The target was a GrpB family protein from Chloroflexota.

Target sequence: MAPACHAYDPQSPAVATILISLIHAQDPRLVVHHVGSTSGPACAGKGVIDLLVAYPAGLLSTARELLQALGFRASASRNPFPEDRPMRVGSLQHAGRRYLIHAHVVSAKSPEVKEVLWFRAYLEMDAVVRAQYVAEKRRLLLEGVADSTDYAVRKGGFIQAVLQTRTVNPTPPPARPG

Starting binder sequence: NEEEEEEYDIEELRERFEEALREYGSKGDKILNNPRLFDIFFKAFVNAVKQGLPWQELLEAMVSFN

This is the structural model for those sequences.
Amino acid sequence: MAPACHAYDPQSPAVATILISLIHAQDPRLVVHHVGSTSGPACAGKGVIDLLVAYPAGLLSTARELLQALGFRASASRNPFPEDRPMRVGSLQHAGRRYLIHAHVVSAKSPEVKEVLWFRAYLEMDAVVRAQYVAEKRRLLLEGVADSTDYAVRKGGFIQAVLQTRTVNPTPPPARPG
Amino acid sequence: NEEEEEEYDIEELRERFEEALREYGSKGDKILNNPRLFDIFFKAFVNAVKQGLPWQELLEAMVSFN
Repeated sequence: MAPACHAYDPQSPAVATILISLIHAQDPRLVVHHVGSTSGPACAGKGVIDLLVAYPAGLLSTARELLQALGFRASASRNPFPEDRPMRVGSLQHAGRRYLIHAHVVSAKSPEVKEVLWFRAYLEMDAVVRAQYVAEKRRLLLEGVADSTDYAVRKGGFIQAVLQTRTVNPTPPPARPG
Repeated sequence: NEEEEEEYDIEELRERFEEALREYGSKGDKILNNPRLFDIFFKAFVNAVKQGLPWQELLEAMVSFN
């Protein structure tokens, strides 16, 4: 099945803000970030809203229960997420459109949190990296990458290469997640 | 920025929230008939009122939540 690339929807931040507000009002110890291609400047992607729900020690089941109450469910997947890093799927109707949401529940101490936020900040701050990322995604589509799993794996390689540049040139990200 | 000091009657806010939900018919009933969802959304409503945020827009999102 060929991967689909959708134009950026400018309503995506409003949807993410609604969900962040609901989670924060229930338990402000859970820190939620809007991440992924819908979170930043004009990045084409699959159109799914990705949230990163960072839980402090002892709050995994709190985060999981809250998402379940909001109608989020586990997804069938060939590669299931670890017990301490689940991903849940939900949806929200907004402005006449249904938005699919992937909520990634991640330990606040996990290096994944910093890596995702650094990548988001690099895309916001560095127009060259942003152009390279968009070009890499388009290149994969032009090469006829037929499997959405293969597309995701090869895109992940670019992301990791950018993160390794951060390690060599540790320019701190300017943006506060939110 | 936390602004203190409006004294808020939680029961009055609950009545306001319930009345606002009834205006949405079955969409509001979905929330009214789900105690856990009501609790989540009511806390968000109270926060929005206390902070002077546009609670009507939040309410519209809540009733459209699926």

Every structure and binding outcome here was predicted from models of the target with its binder, and none was measured.

## Step 1: L37Q/D39F/F41D/N47D

All four edits fell in the binder's fourth helix. F41 lay against the target's L22 and L70, while the others made only glancing contacts: L37 with target A69 and L70, D39 with Q26, and N47 with A25.

Predicted affinity fell below that of the parent, the starting design, and the edits were dropped. The variant could not be placed reliably on the target. F41D was the likeliest culprit, since a carboxylate is costly to bury between leucines, but the four edits were not tested separately.

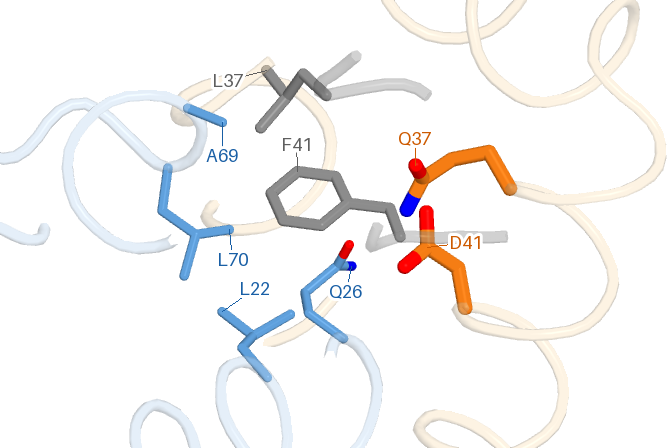
F41D and L37Q near target L22, Q26, A69 and L70, with old side chains in gray, new ones in orange and target residues in blue. Each close-up shows one of several predicted models, with close polar atoms joined by dashes; the discussion ignores those that don't recur across predictions.

## Step 2: L53K

L53 sat in a binder loop and had no consistent contact with the target.

The edit was predicted to stabilize the complex, and it was carried forward. K53 made no lasting contact either, and a main-chain hydrogen bond between binder S64 and target Q93 disappeared. Lysine may have suited the loop better, but the contacts did not explain the gain.

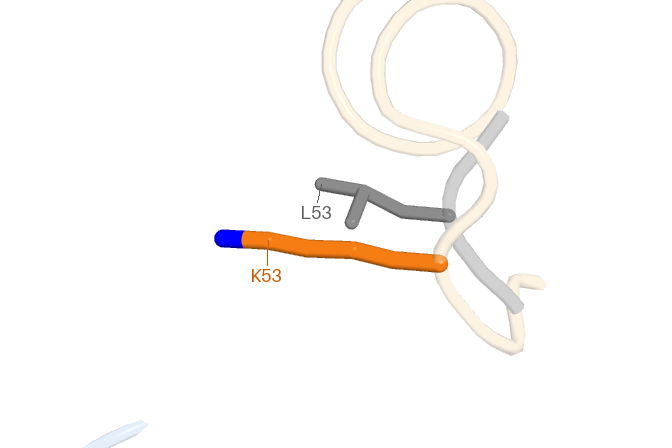
L53K, with no target residue close enough to draw.

## Step 3: R36K/K43R

These edits exchanged basic residues in the fourth helix. R36 formed a salt bridge with target E65, and K43 rested against target A25.

The parent was predicted to be by far the better binder, so it stayed. No trustworthy binding mode emerged for the variant. Both edits preserved charge, but arginine and lysine differ in reach and hydrogen-bonding geometry, which may have mattered at either site.

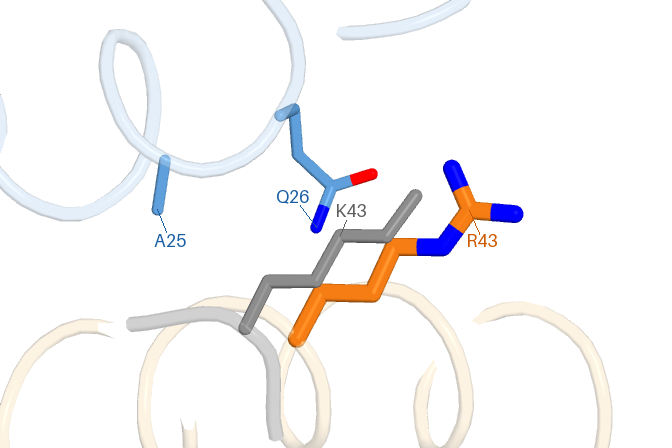
K43R beside target A25 and Q26.

## Step 4: F65L

F65, in the loop at the binder's C-terminus, sat among the target's L19, L22, L70 and L92.

The computed verdict was improved binding, and F65L joined the parent. Leucine kept the contacts with L19, L70 and L92, gave up L22 and reached target F72. Around it, binder L37 settled against target L70, L58 against L22, and A61 against L92. The smaller side chain probably let the neighboring helices seat more closely.

Binder R36 lost its salt bridge and K43 its firm contact with target A25, so neither interaction appeared essential.

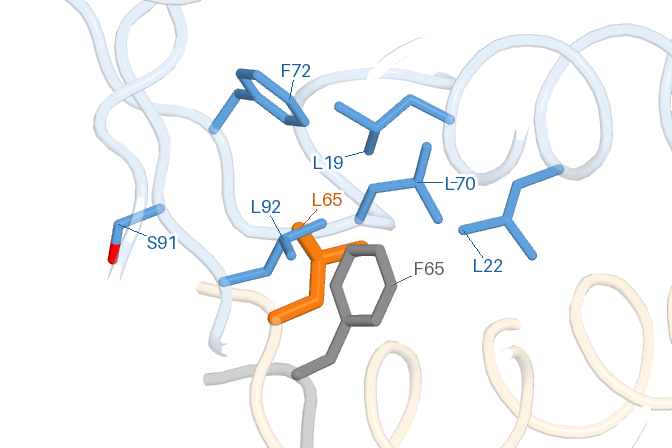
F65L among target L19, L22, L70, F72, S91 and L92.

## Step 5: K43H/L65T

By now binder K43 only grazed target A25 and Q26, whereas L65 occupied the pocket lined by target L19, L70, F72 and L92.

Predicted affinity dropped far below the parent's, and neither edit was kept. The model found no convincing placement for the variant. Threonine is shorter than leucine and brings a hydroxyl into nonpolar surroundings, making it the stronger suspect, though K43H may have contributed.

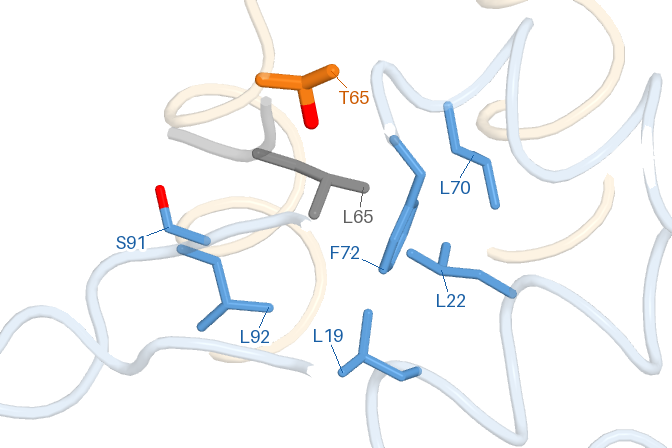
L65T, laid onto the parent's pose, among target L19, L22, L70, F72, S91 and L92.

## Step 6: A61S/L65V

A61, in the binder's fifth helix, touched target I18 and L92, next to the pocket that held L65.

The pair was predicted to destabilize the complex severely and was discarded. S61 retained only I18, and V65 only L92. Binder L58 left target L22, and S64 lost hydrogen bonds to target Q93 and R98.

The salt bridge from binder R36 returned, K43 regained target A25, and D39 hydrogen-bonded to target Q26, evidently without compensating. Valine was probably too short for the pocket and serine too polar for its neighbors, though their effects could not be separated.

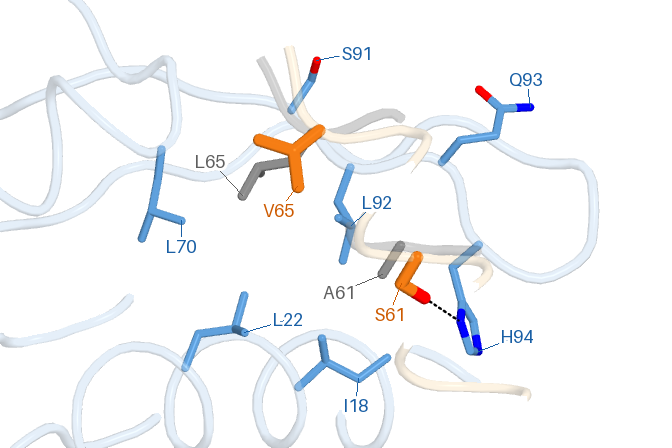
L65V and A61S near target I18, L22, L70, L92 and H94.

## Step 7: E7G/D39E/Q56K/A61I

Binder E7, in a loop, and Q56, in the fifth helix, had no persistent target contacts. D39 brushed target Q26, and A61 lay against target I18 and L92.

The variant was predicted to outperform the parent, and all four edits went forward. I61 kept alanine's partners and extended to target V15 and H94, bridging a helix and a strand of the target. Binder E57 gained a hydrogen bond to H94, while S64 lost its bond to target R98. G7 and K56 stayed clear of the interface, and E39 still only brushed Q26.

Filling nonpolar space at position 61 was the most plausible explanation, although A61I was never tried alone.

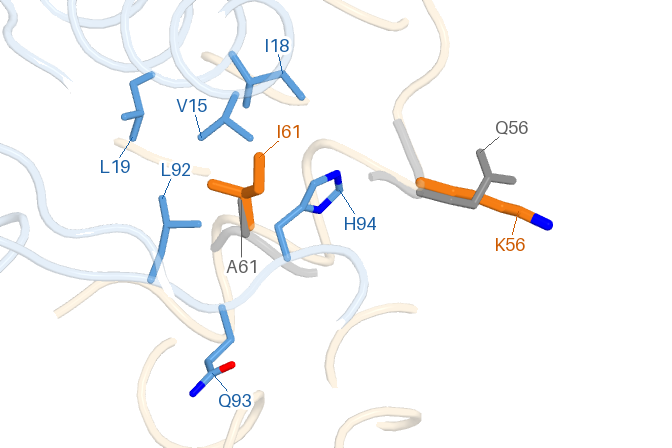
A61I and Q56K, shown with target V15, I18, L19, L92, Q93 and H94.

## Step 8: E11D

E11 lay in the binder's second helix, with no regular target contact.

The predicted verdict was essentially unchanged binding, and the parent stayed. D11 also remained out of contact, so shortening this acidic side chain presumably altered little that the target could sense.

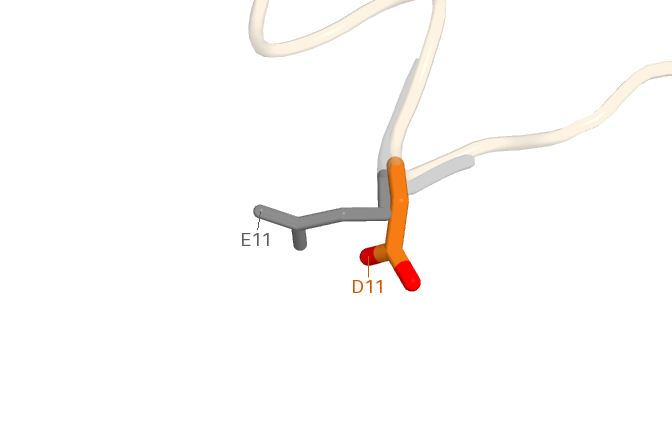
E11D, with no target residue within drawing distance.

## Step 9: S26E

Binder S26, in the third helix, had no steady partner on the target.

Computed affinity stood about level with the parent's, and the edit was not kept. Glutamate found no partner either, suggesting that the added charge was too remote to matter.

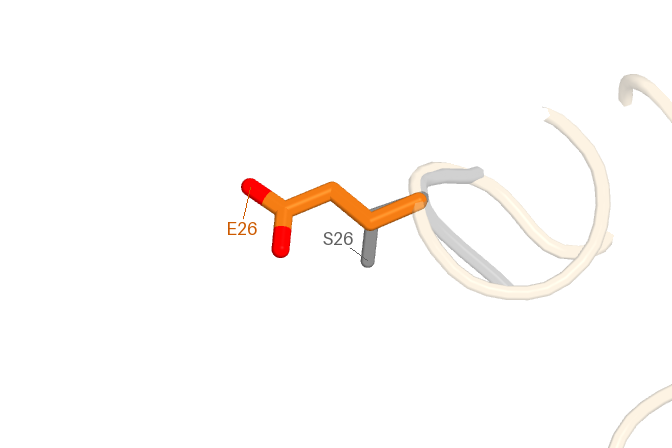
S26E, with no target residue near enough to show.

## Step 10: N47S

N47, in the binder's fourth helix, just reached target A25.

The edit left the complex about as stable in the prediction, and the parent was retained. Serine lost even that light touch, which implied that it had contributed little.

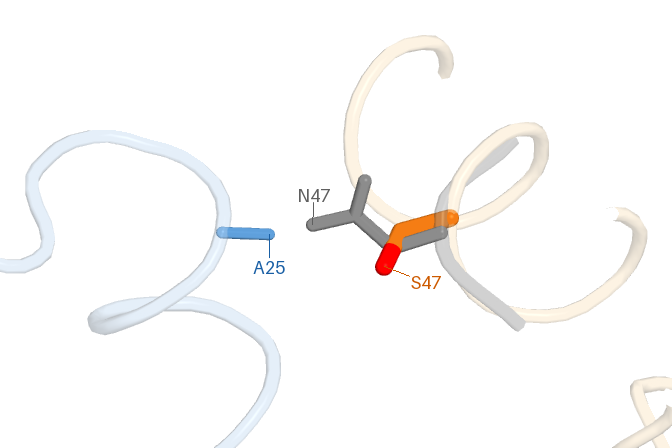
N47S near target A25.

## Step 11: N33S

N33 belonged to the binder's third helix and did not consistently touch the target.

The variant was expected to roughly match the parent as a binder, and it was not adopted. S33 was likewise out of contact, and one small polar residue apparently served as well as another.

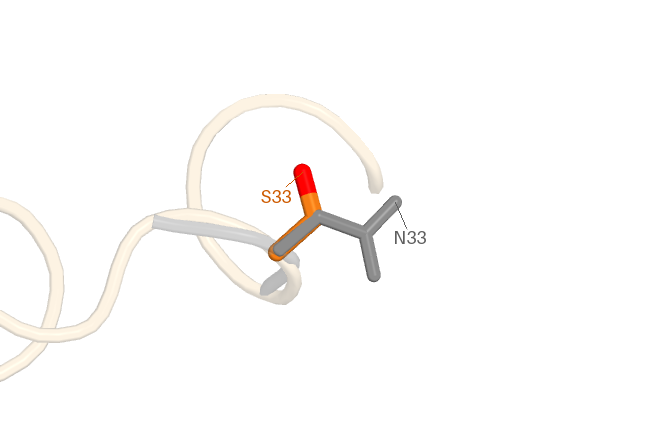
N33S, with no target residue close enough to appear.

## Step 12: L65Q

This edit changed only binder L65, which nestled against target L19, L70, F72 and L92.

The modeled verdict was sharply reduced binding, so leucine stayed. The variant had no dependable docked position. Glutamine is about as large as leucine, but its amide needs hydrogen-bond partners that these side chains cannot supply. Together with the threonine and valine variants, this suggested that the pocket needed both nonpolar character and sufficient reach.

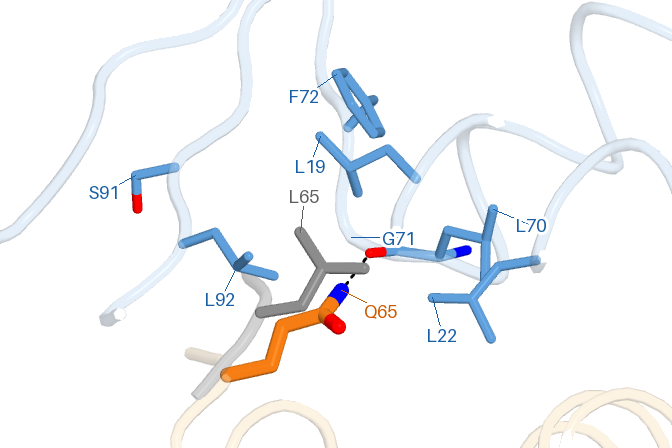
L65Q among target L19, L22, L70, F72 and L92.

## Step 13: E39R/F41L/S64Y/N66R

In the binder's fourth helix, E39 skimmed target Q26 and F41 contacted target L22 and L70. Near the C-terminus, S64 lay against target Q93 and hydrogen-bonded to its backbone, while N66 made a main-chain hydrogen bond with target S91.

Predicted affinity ended far below the parent's, and the set was dropped. R39 lost touch with the target, and L41 kept L22 but not L70. Y64 lost the hydrogen bond and merely grazed target S91, L92 and Q93. R66 preserved the main-chain bond, and binder R36 picked up target A69 and the backbone of E65.

Less bulk at position 41 and too much at 64 were both reasonable explanations, but neither was isolated.

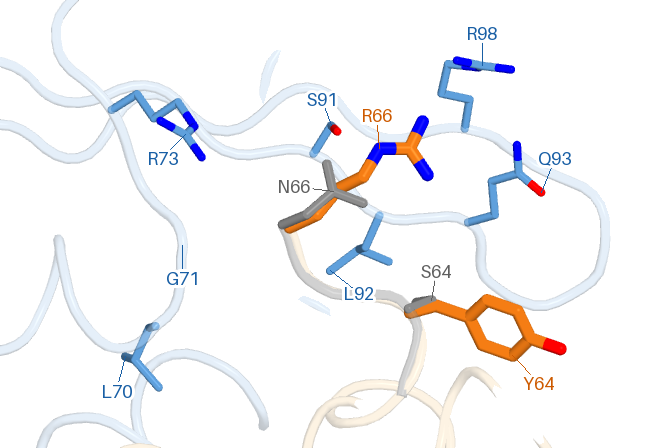
N66R and S64Y near target L70, G71, R73, S91, L92, Q93 and R98.

## Step 14: K30R/W55V

K30 sat in the binder's third helix and W55 in its fifth, neither in sustained contact with the target.

Together the edits were predicted to stabilize the complex, and both entered the parent. R30 and V55 also stayed off the interface, while binder E57 lost its contact with target I18 and its hydrogen bond to H94. A change in the binder's own packing was conceivable, but the contacts offered no explanation.

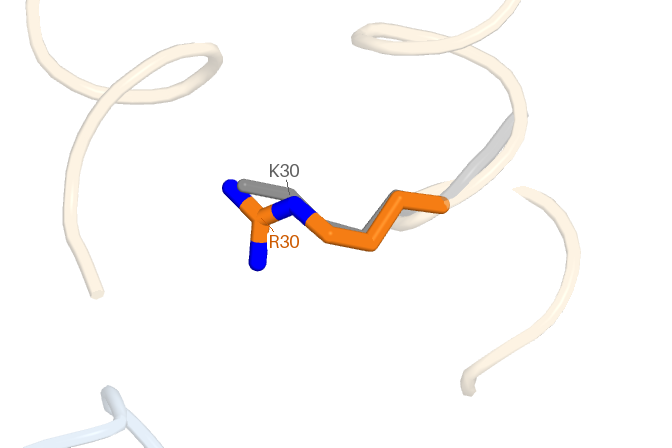
K30R, with no target residue near enough to draw.

## Step 15: L37Y/N47Y

Both edits put tyrosine into the binder's fourth helix, where L37 pressed against target L70 and N47 lightly touched target A25.

The parent was predicted to remain much the better binder, and it was kept. Y37 lost L70 and only brushed target A69, while Y47 grazed target H24 and A25. Binder I40 lost target L66. New contacts from binder R36, I40 and E60 to target A69, Q26 and H94, respectively, did not appear to compensate. One or both rings may have shifted the helix off its hydrophobic seat.

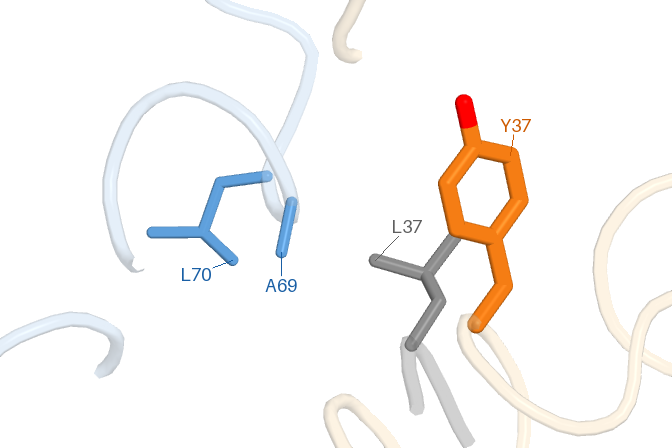
L37Y beside target A69 and L70.

## What the target wanted

The best design came from step 14 and carried E7G/K30R/D39E/L53K/W55V/Q56K/A61I/F65L. It was predicted to bind far better than the start, with a confidently modeled interface.

Final binder sequence: NEEEEEGYDIEELRERFEEALREYGSKGDRILNNPRLFEIFFKAFVNAVKQGKPVKELLEIMVSLN

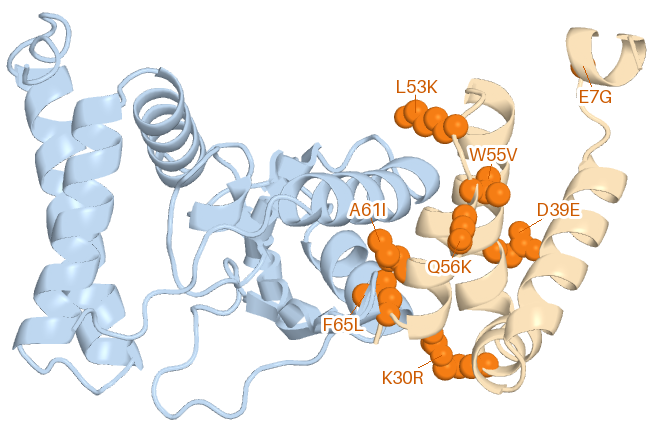
The whole final complex, with the target in pale blue, the binder in pale orange and side chains that differ from the start as orange spheres.

The predictions favored close nonpolar packing across the target's helices and the adjoining strand. The clearest preference was for leucine at binder position 65, against target L19, L70, F72 and L92. Isoleucine at 61 appeared well suited to target V15, I18, L92 and H94. Binder F41, A44, L58 and M62 gathered around target L22, while L37 and F41 covered L70 and I40 met L66 and Q26.

Along the target's strand, the favored design kept small polar residues, with binder S64 hydrogen-bonding to the backbone of target Q93 and N66 to S91. Binder positions 11, 26, 33 and 47 tolerated the polar replacements tried singly, and the salt bridge from R36 was dispensable.

The predictions argued most directly against a polar side chain at binder position 65. With less certainty, because these edits came in groups, they also disfavored valine there, serine at 61, aspartate or leucine at 41, tyrosine at 37, 47 or 64, and the paired exchange R36K/K43R.